# Mutating a nanobody against an ASCH domain protein

A glutamate sits on a loop of the target, carrying a negative charge at the edge of an otherwise greasy patch of leucine, valine and alanine. The target is an ASCH domain-containing protein from Nostocales, and the binder is a nanobody. All structures and binding effects here were computed, not measured, and may be mistaken.

Target sequence: MIMFENILMLSIKPKYAAMILSGEKKVELRRVRTRLKHGDLVLVYVSSPIKALVATFQVDNIVQSEIKAIPKDLNDFWTRIENIAGISCHEYKTYYNNASTIVAIFIKNLKELNDPIELETLRATIPRFQPPQSYRYLKHSEIQLFESLIQDISVISPTKK

Starting nanobody: QVQLVESGGGLVQAGGSLRLSCAASGRVFELYWMGWFRQAPGKEREFVAAIFVYDDFAYYADSVKGRFTISRDNAKNTVYLQMNSLKPEDTAVYYCAARNRLGISINPKGNDYWGQGTQVTVSS

The predicted pose of the binder on its target:
Amino acid sequence: MIMFENILMLSIKPKYAAMILSGEKKVELRRVRTRLKHGDLVLVYVSSPIKALVATFQVDNIVQSEIKAIPKDLNDFWTRIENIAGISCHEYKTYYNNASTIVAIFIKNLKELNDPIELETLRATIPRFQPPQSYRYLKHSEIQLFESLIQDISVISPTKK
Amino acid sequence: QVQLVESGGGLVQAGGSLRLSCAASGRVFELYWMGWFRQAPGKEREFVAAIFVYDDFAYYADSVKGRFTISRDNAKNTVYLQMNSLKPEDTAVYYCAARNRLGISINPKGNDYWGQGTQVTVSS
């Protein structure tokens, strides 16, 4: 039995979610600190026009650091992640222009759902469900509902068909 | 559920160009990837190119990089394969393929829908 300290629903644009599921992107970059720790569960919600929960992953590692000596600190970190970031150097520098914090969420144990759980289904199953604009943590009242919902769709049974 | 129709094949001299089209109809909202495979006589079907239907994110086989360009027209649910600098080894039946999974697959078995194919013949 695995007990997750934090369960975060992460909103990701379709392109970057496709890169994650294709194996090109193994780190998700953000500018706002999280409570995530190694091993925490992340639910991947893909934003418009897909609007669906499509996958889960666990945090392999997380870097949350102040950006102090720009551009040297950003350039040094970029060389570490450039092959797995799923973005160009230009996109990376633009994203962190005038940012004070870098957050890098490294991905392990990625599992694509057999069938995406569409927003309509989420709203029908989870009282007052709102998709995250960027990310949000699951409430305690939601955890069992999400675990049941994911198990009913059988993330771990891709050969069920 | 999804119908794929290819067009644009034909006979062309080496060094020439062709543009293939693939129109999708039916439950197209289920698709995440559209692309092209090809099969030469006596060979297995091989990956050529694929494009993500919600963005210009695309993959190419090494043998066609720099010569072929895949693109899409969202309004028409159509993808195009611009084939330049064609070689005799590009001669094959080209098949449109589509996938209803978010992760890409270059394996023919990883695609859910197929067109009937269009012949491309490159003469030396």
């Amino acid at each position: 039995m695995i007990m997750f300290e934090n369960i975060l629903m992460l909103s990701i644009k379709p392109k970057y979610a496709a890169m994650i599921l294709s194996g090109e992107k193994k780190v998700e970059l953000r500018r706002v600190r999280t409570r995530l720790k190694h091993g925490d569960l992340v639910l991947v919600y893909v934003s418009s026009p897909i609007k669906a929960l499509v996958a889960t992953f666990q945090v392999d590692n997380i870097v949350q650091s102040e950006i102090k000596a720009i551009p040297k600190d950003l350039n040094d970190f970029w060389t570490r992640i450039e092959n797995i970031a799923g973005i160009s150097c230009h996109e990376y520098k633009t994203y962190y222009n005038n940012a004070s914090t870098i957050v890098a969420i490294f991905i392990k144990n990625l599992k694509e759902l057999n069938d995406p759980i569409e927003l309509e289904t989420l709203r029908a199953t989870i009282p007052r469900f709102q998709p995250p604009q960027s990310y949000r943590y699951l409430k305690h009242s939601e955890i069992q509902l999400f675990e049941s919902l994911i198990q009913d769709i059988s993330v771990i049974s891709p050969t069920k068909k | 559920q999804v119908q794929l129709v290819e067009s644009g094949g034909g006979l062309v001299q080496a060094g020439g160009s062709l543009r293939l089209s693939c129109a999708a109809s039916g439950r197209v909202f289920e698709l995440y990837w559209m692309g092209w495979f090809r099969q030469a006589p006596g060979k297995e079907r091989e990956f050529v190119a694929a494009i993500f239907v919600y963005d210009d994110f695309a993959y190419y086989a090494d043998s066609v990089k720099g010569r072929f360009t895949i693109s899409r027209d969202n309004a028409k649910n159509t993808v195009y394969l611009q084939m330049n600098s064609l070689k005799p080894e590009d001669t094959a039946v080209y098949y449109c393929a589509a996938r209803n999974r978010l992760g890409i697959s270059i394996n023919p078995k990883g695609n859910d829908y197929w067109g009937q194919g269009t012949q491309v013949t490159v003469s030396s």

Residues are numbered sequentially along each chain, with no antibody numbering scheme. That glutamate is the target's E112, and the starting nanobody reached it with CDR3. CDR2 lay against the target's helical P14, K15, A18 and M19, along with loop residues E24, P49 and I50. Each mutant was made from the working design, the best one so far, and compared with it.

## 1. W33->R

Given W33->R, the binder was predicted to bind the target far worse. W33, in CDR1, only grazed the target's A18 and S22, and the mutant could not be placed reliably. Such light contact hardly explains the loss. The tryptophan may instead support the neighbouring binding loops.

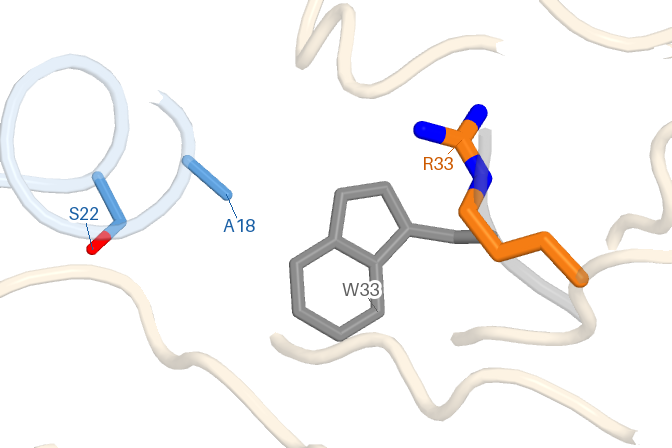
W33->R near the target's A18 and S22, with the old side chain in gray, the new one in orange and target residues in blue. The close-ups each come from a single predicted structure, whose polar contacts are dashed; the description keeps to bonds found in a majority of the models.

## 2. D55->S

In the D55->S mutant, the predicted interaction was weakened. D55, in CDR2, had rested against the target's K15, while the serine version had no dependable pose. An acid beside a lysine is a plausible charge match, which the shorter, neutral serine would give up.

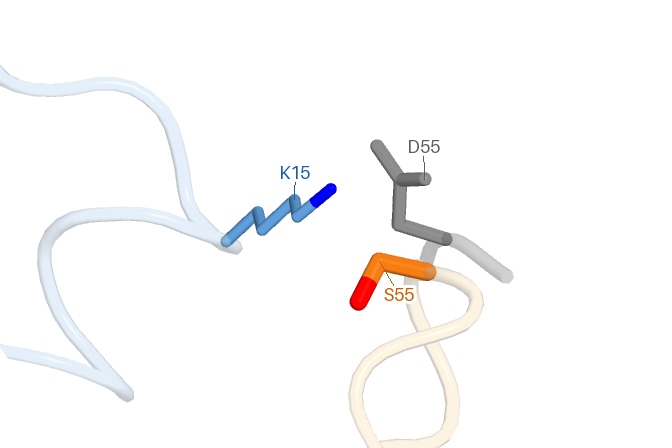
D55->S beside the target's K15.

## 3. Y54->R

Introducing Y54->R sharply decreased the binder's predicted affinity. The CDR2 tyrosine had lain on the target's P49 and I50, and with arginine the binding geometry became uncertain. Proline and isoleucine make a nonpolar surface, probably better suited to an aromatic ring than to a flexible, charged chain.

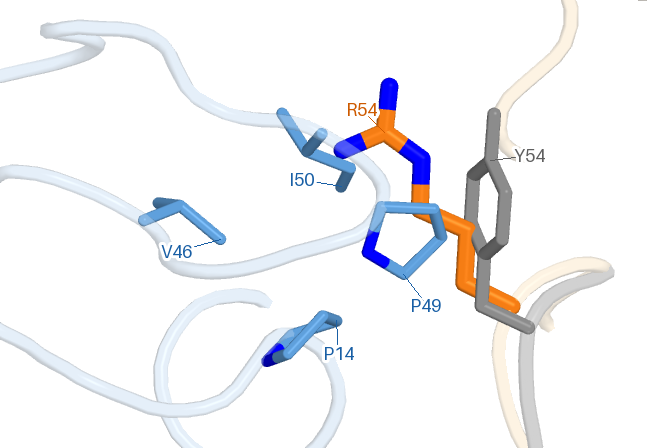
Y54->R laid onto the earlier design's pose, with the target's P14, V46, P49 and I50.

## 4. I104->A

Predicted binding strength for I104->A was higher than for the working design. In CDR3, I104 had pressed against the target's S22 and hydrogen-bonded to it through the backbone. Alanine kept that bond without the packing, and the binder's F57 lost touch with the target's E24. Lost contacts don't explain a gain, though a small side chain may sit more easily beside the polar serine. A104 was carried forward.

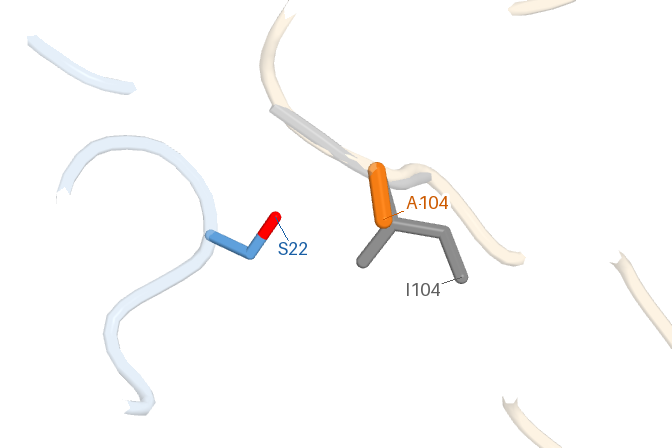
I104->A next to the target's S22.

## 5. L102->D

With L102->D, the binder was expected to bind far worse. This CDR3 leucine had nestled among the target's A17, A18, L21 and V54, and no convincing complex emerged without it. Aspartate would put a charge into that greasy patch, close to the like charge of the target's E112.

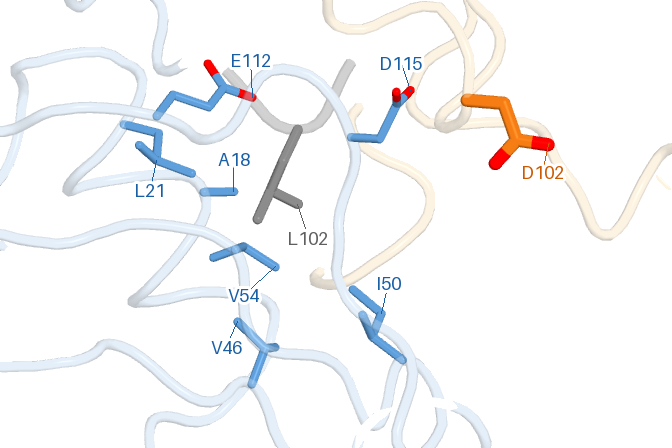
L102->D laid onto the earlier design's pose, among target residues including A18, L21, V54 and E112.

## 6. W33->R

When W33->R was tried again, now alongside A104, the modelled interaction was greatly weakened. The tryptophan had still only brushed the target's A18 and S22, and arginine again left the pose unresolved. Trimming position 104 evidently had not made this substitution tolerable.

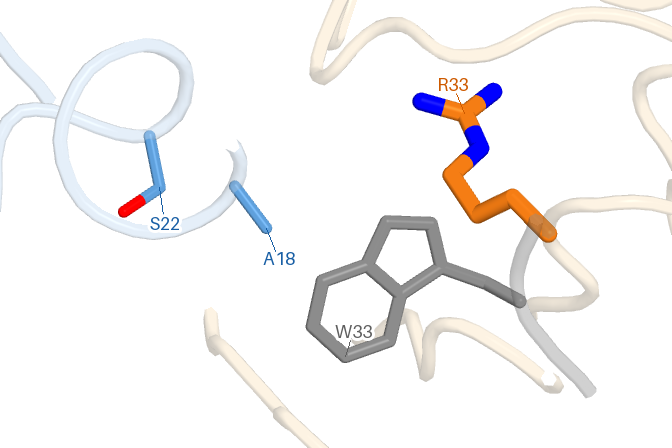
W33->R near the target's A18 and S22.

## 7. S105->H

Introducing S105->H cut the predicted affinity severely. S105, in CDR3, had no lasting contact with the target, and the mutant had no trustworthy placement, so contacts offer no explanation. A histidine ring might crowd the loop or change its shape.

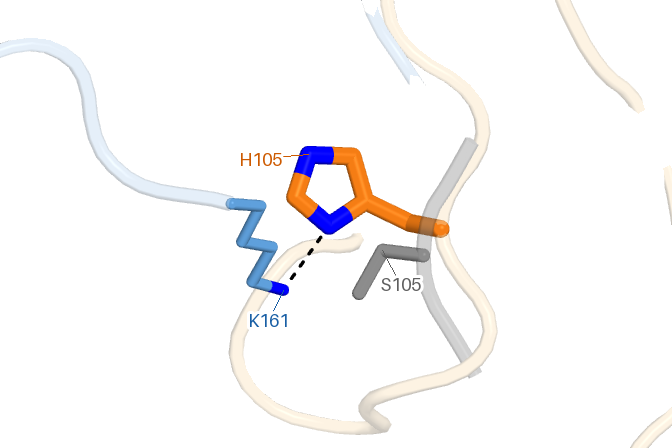
S105->H, shown with the target's K161.

## 8. Y59->F and L102->V

Binding for Y59->F with L102->V was predicted to be weaker than for the working design. In CDR2, phenylalanine still touched the target's S22 and E24, but lacked the hydroxyl that had hydrogen-bonded to E24. Valine kept the leucine's partners, A17, A18, L21 and V54, and the backbones of V102 and G103 gained hydrogen bonds to the target's E112. The missing hydroxyl or a looser fit by valine could be responsible, but neither mutation was tested alone.

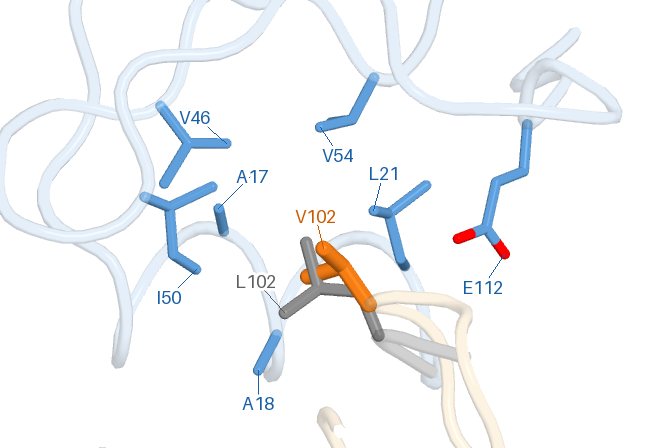
L102->V among target residues including A17, A18, L21, V54 and E112.

## 9. L31->I and F57->L

Given L31->I and F57->L together, the binder was predicted to bind better. Position 31, in CDR1, made no steady target contact with either side chain. In CDR2, F57 had leaned on the target's A18 and M19, whereas leucine held only M19. A smaller hydrophobic group may fit this helix more comfortably, but the credit cannot be divided between the mutations. Both joined the working design.

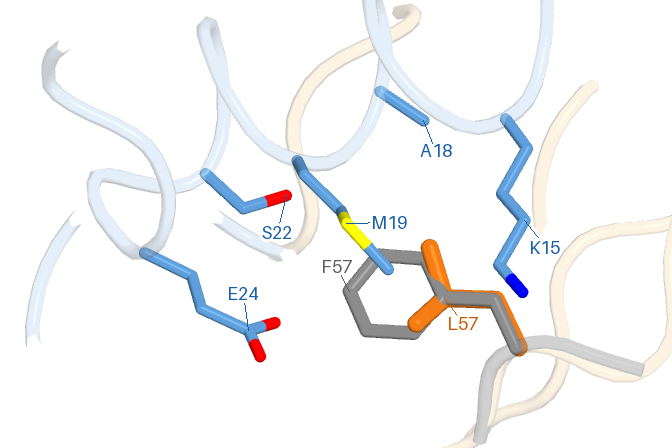
F57->L with the target's K15, A18, M19, S22 and E24.

## 10. F52->W

In the F52->W mutant, the computed interaction was much weaker. F52, in CDR2, had covered the target's P14, K15 and A18. Tryptophan kept P14 and A18 but lost K15, and the binder's L102 came away from A17 and A18. The larger ring seems to have disturbed a close fit against the helix.

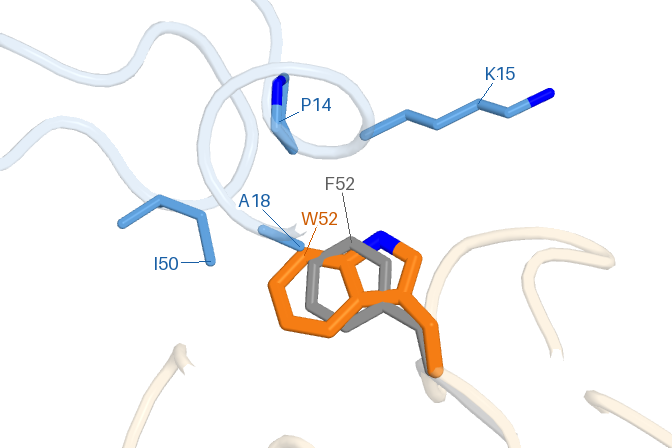
F52->W against the target's P14, K15, A18 and I50.

## 11. W33->E

Introducing W33->E greatly decreased the predicted affinity. Tryptophan's faint contact with the target's A18 and S22 gave way to a complex that could not be modelled with confidence. Since both charges fared badly here, the problem was probably losing the large ring or introducing any charge at all.

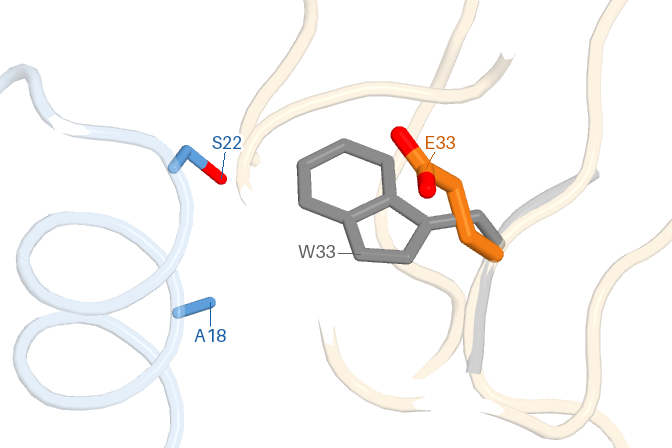
W33->E laid onto the earlier design's pose, near the target's A18 and S22.

## 12. Y54->S

Expected binding strength for Y54->S fell below that of the working design. Serine gave up the tyrosine's packing on the target's P49 and I50 and only skimmed P14. The binder's R101 gained a hydrogen bond to the backbone of the target's N114, apparently too little to compensate. As with arginine, losing the ring was the likely cost, though serine did less damage.

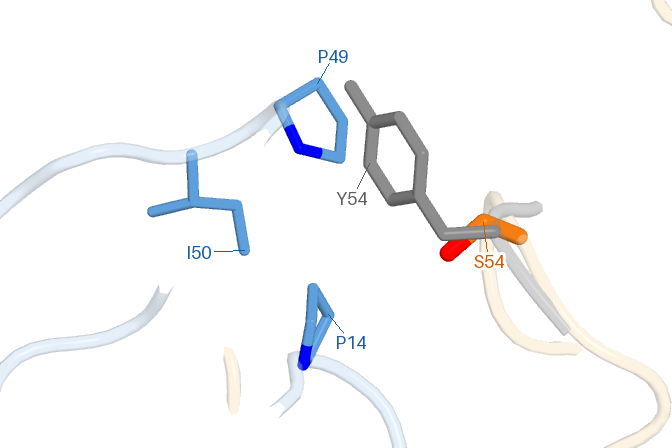
Y54->S with the target's P14, P49 and I50.

## 13. F52->M and D55->G

Carrying F52->M and D55->G, the binder was predicted to bind far worse. Methionine reached the same target residues as phenylalanine, P14, K15 and A18, but glycine lost the aspartate's contact with K15. In CDR3, the backbone hydrogen bonds from L102 to the target's E112 and from A104 to its S22 also disappeared. Changes in CDR2 may therefore have shifted the wider interface, though neither mutation can be singled out.

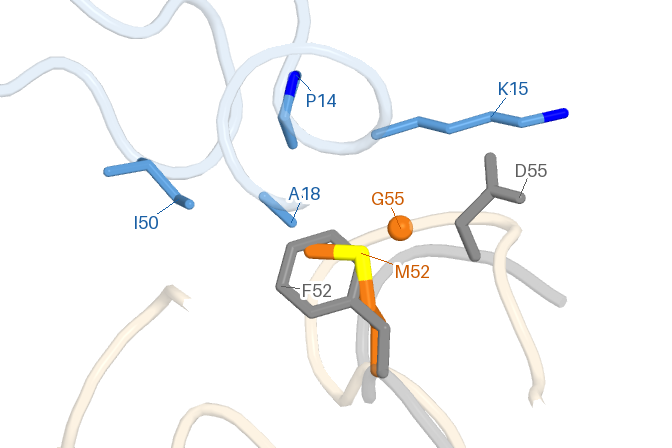
F52->M and D55->G with the target's P14, K15, A18 and I50.

## 14. Y59->I and L102->W

In the mutant with Y59->I and L102->W, the predicted interaction was greatly weakened. Isoleucine lost the tyrosine's packing on the target's S22 and E24, along with the hydrogen bond to E24. Tryptophan kept the leucine's contacts and spread onto P14, V46, I50 and E112. Meanwhile the binder's Y32 left I50, and its R101 lost a salt bridge to E112. The wider reach at position 102 may have displaced these neighbours, but the losses at position 59 could matter as much.

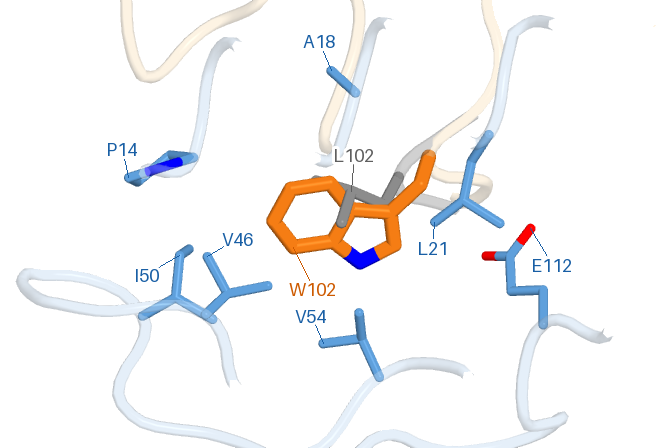
L102->W among target residues including P14, L21, V46, I50 and E112.

## 15. R101->L

Introducing R101->L increased the predicted affinity. The CDR3 arginine had packed against the target's E112 and formed a salt bridge with it. Leucine gave up the bridge and lay against both E112 and N114. The binder's L102 traded the target's A17 and A18 for V46 and I50, while G103 gained a backbone hydrogen bond to E112. Exposed salt bridges often contribute little, and the reseated loop may have been worth more. L101 was kept.

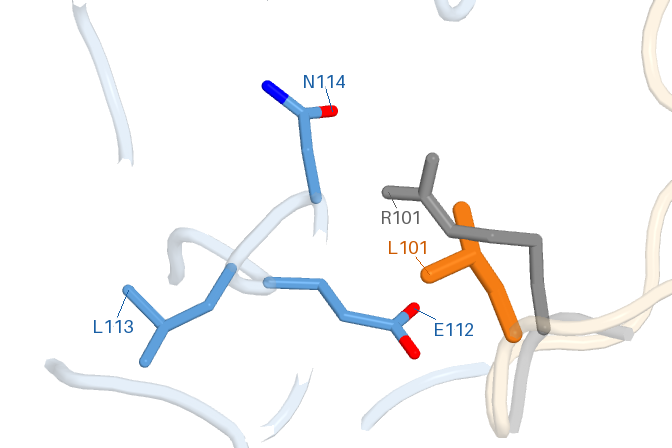
R101->L beside the target's E112, L113 and N114.

## The final design

The best design combined L31->I, F57->L, R101->L and I104->A. It was predicted to bind far better than the starting nanobody, with a confidently modelled interface.

Final nanobody: QVQLVESGGGLVQAGGSLRLSCAASGRVFEIYWMGWFRQAPGKEREFVAAIFVYDDLAYYADSVKGRFTISRDNAKNTVYLQMNSLKPEDTAVYYCAARNLLGASINPKGNDYWGQGTQVTVSS

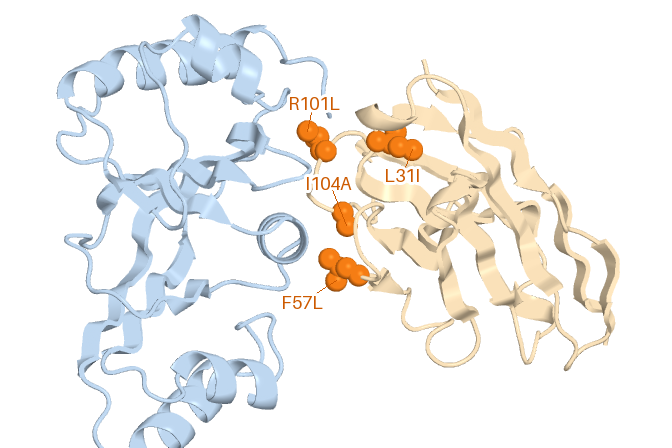
The final complex, with the target in pale blue, the binder in pale orange and side chains that differ from the start as orange spheres.

## What this target wants

In CDR3, the predictions favor leucine at 102, facing the target's L21, V46, I50 and V54. They also favor leucine at 101 and a small alanine at 104. The target's E112 was well served by backbone hydrogen bonds from binder positions 102 and 103, without a positively charged partner.

In CDR2, they favor phenylalanine at 52 against the target's helix, tyrosine at 54 over P49 and I50, and aspartate at 55 beside K15. Tyrosine at 59, hydrogen-bonded to the target's E24, and leucine at 57, on its M19, also look suitable, though both were only changed in paired mutations. In CDR1, Y32 rested on the target's I50 but was never varied.

The predictions argue against charge at binder positions 33 and 102, arginine or serine at 54, and extra bulk at 52 or 105. They favor leaving W33 and S105 alone, however little those residues touched the target.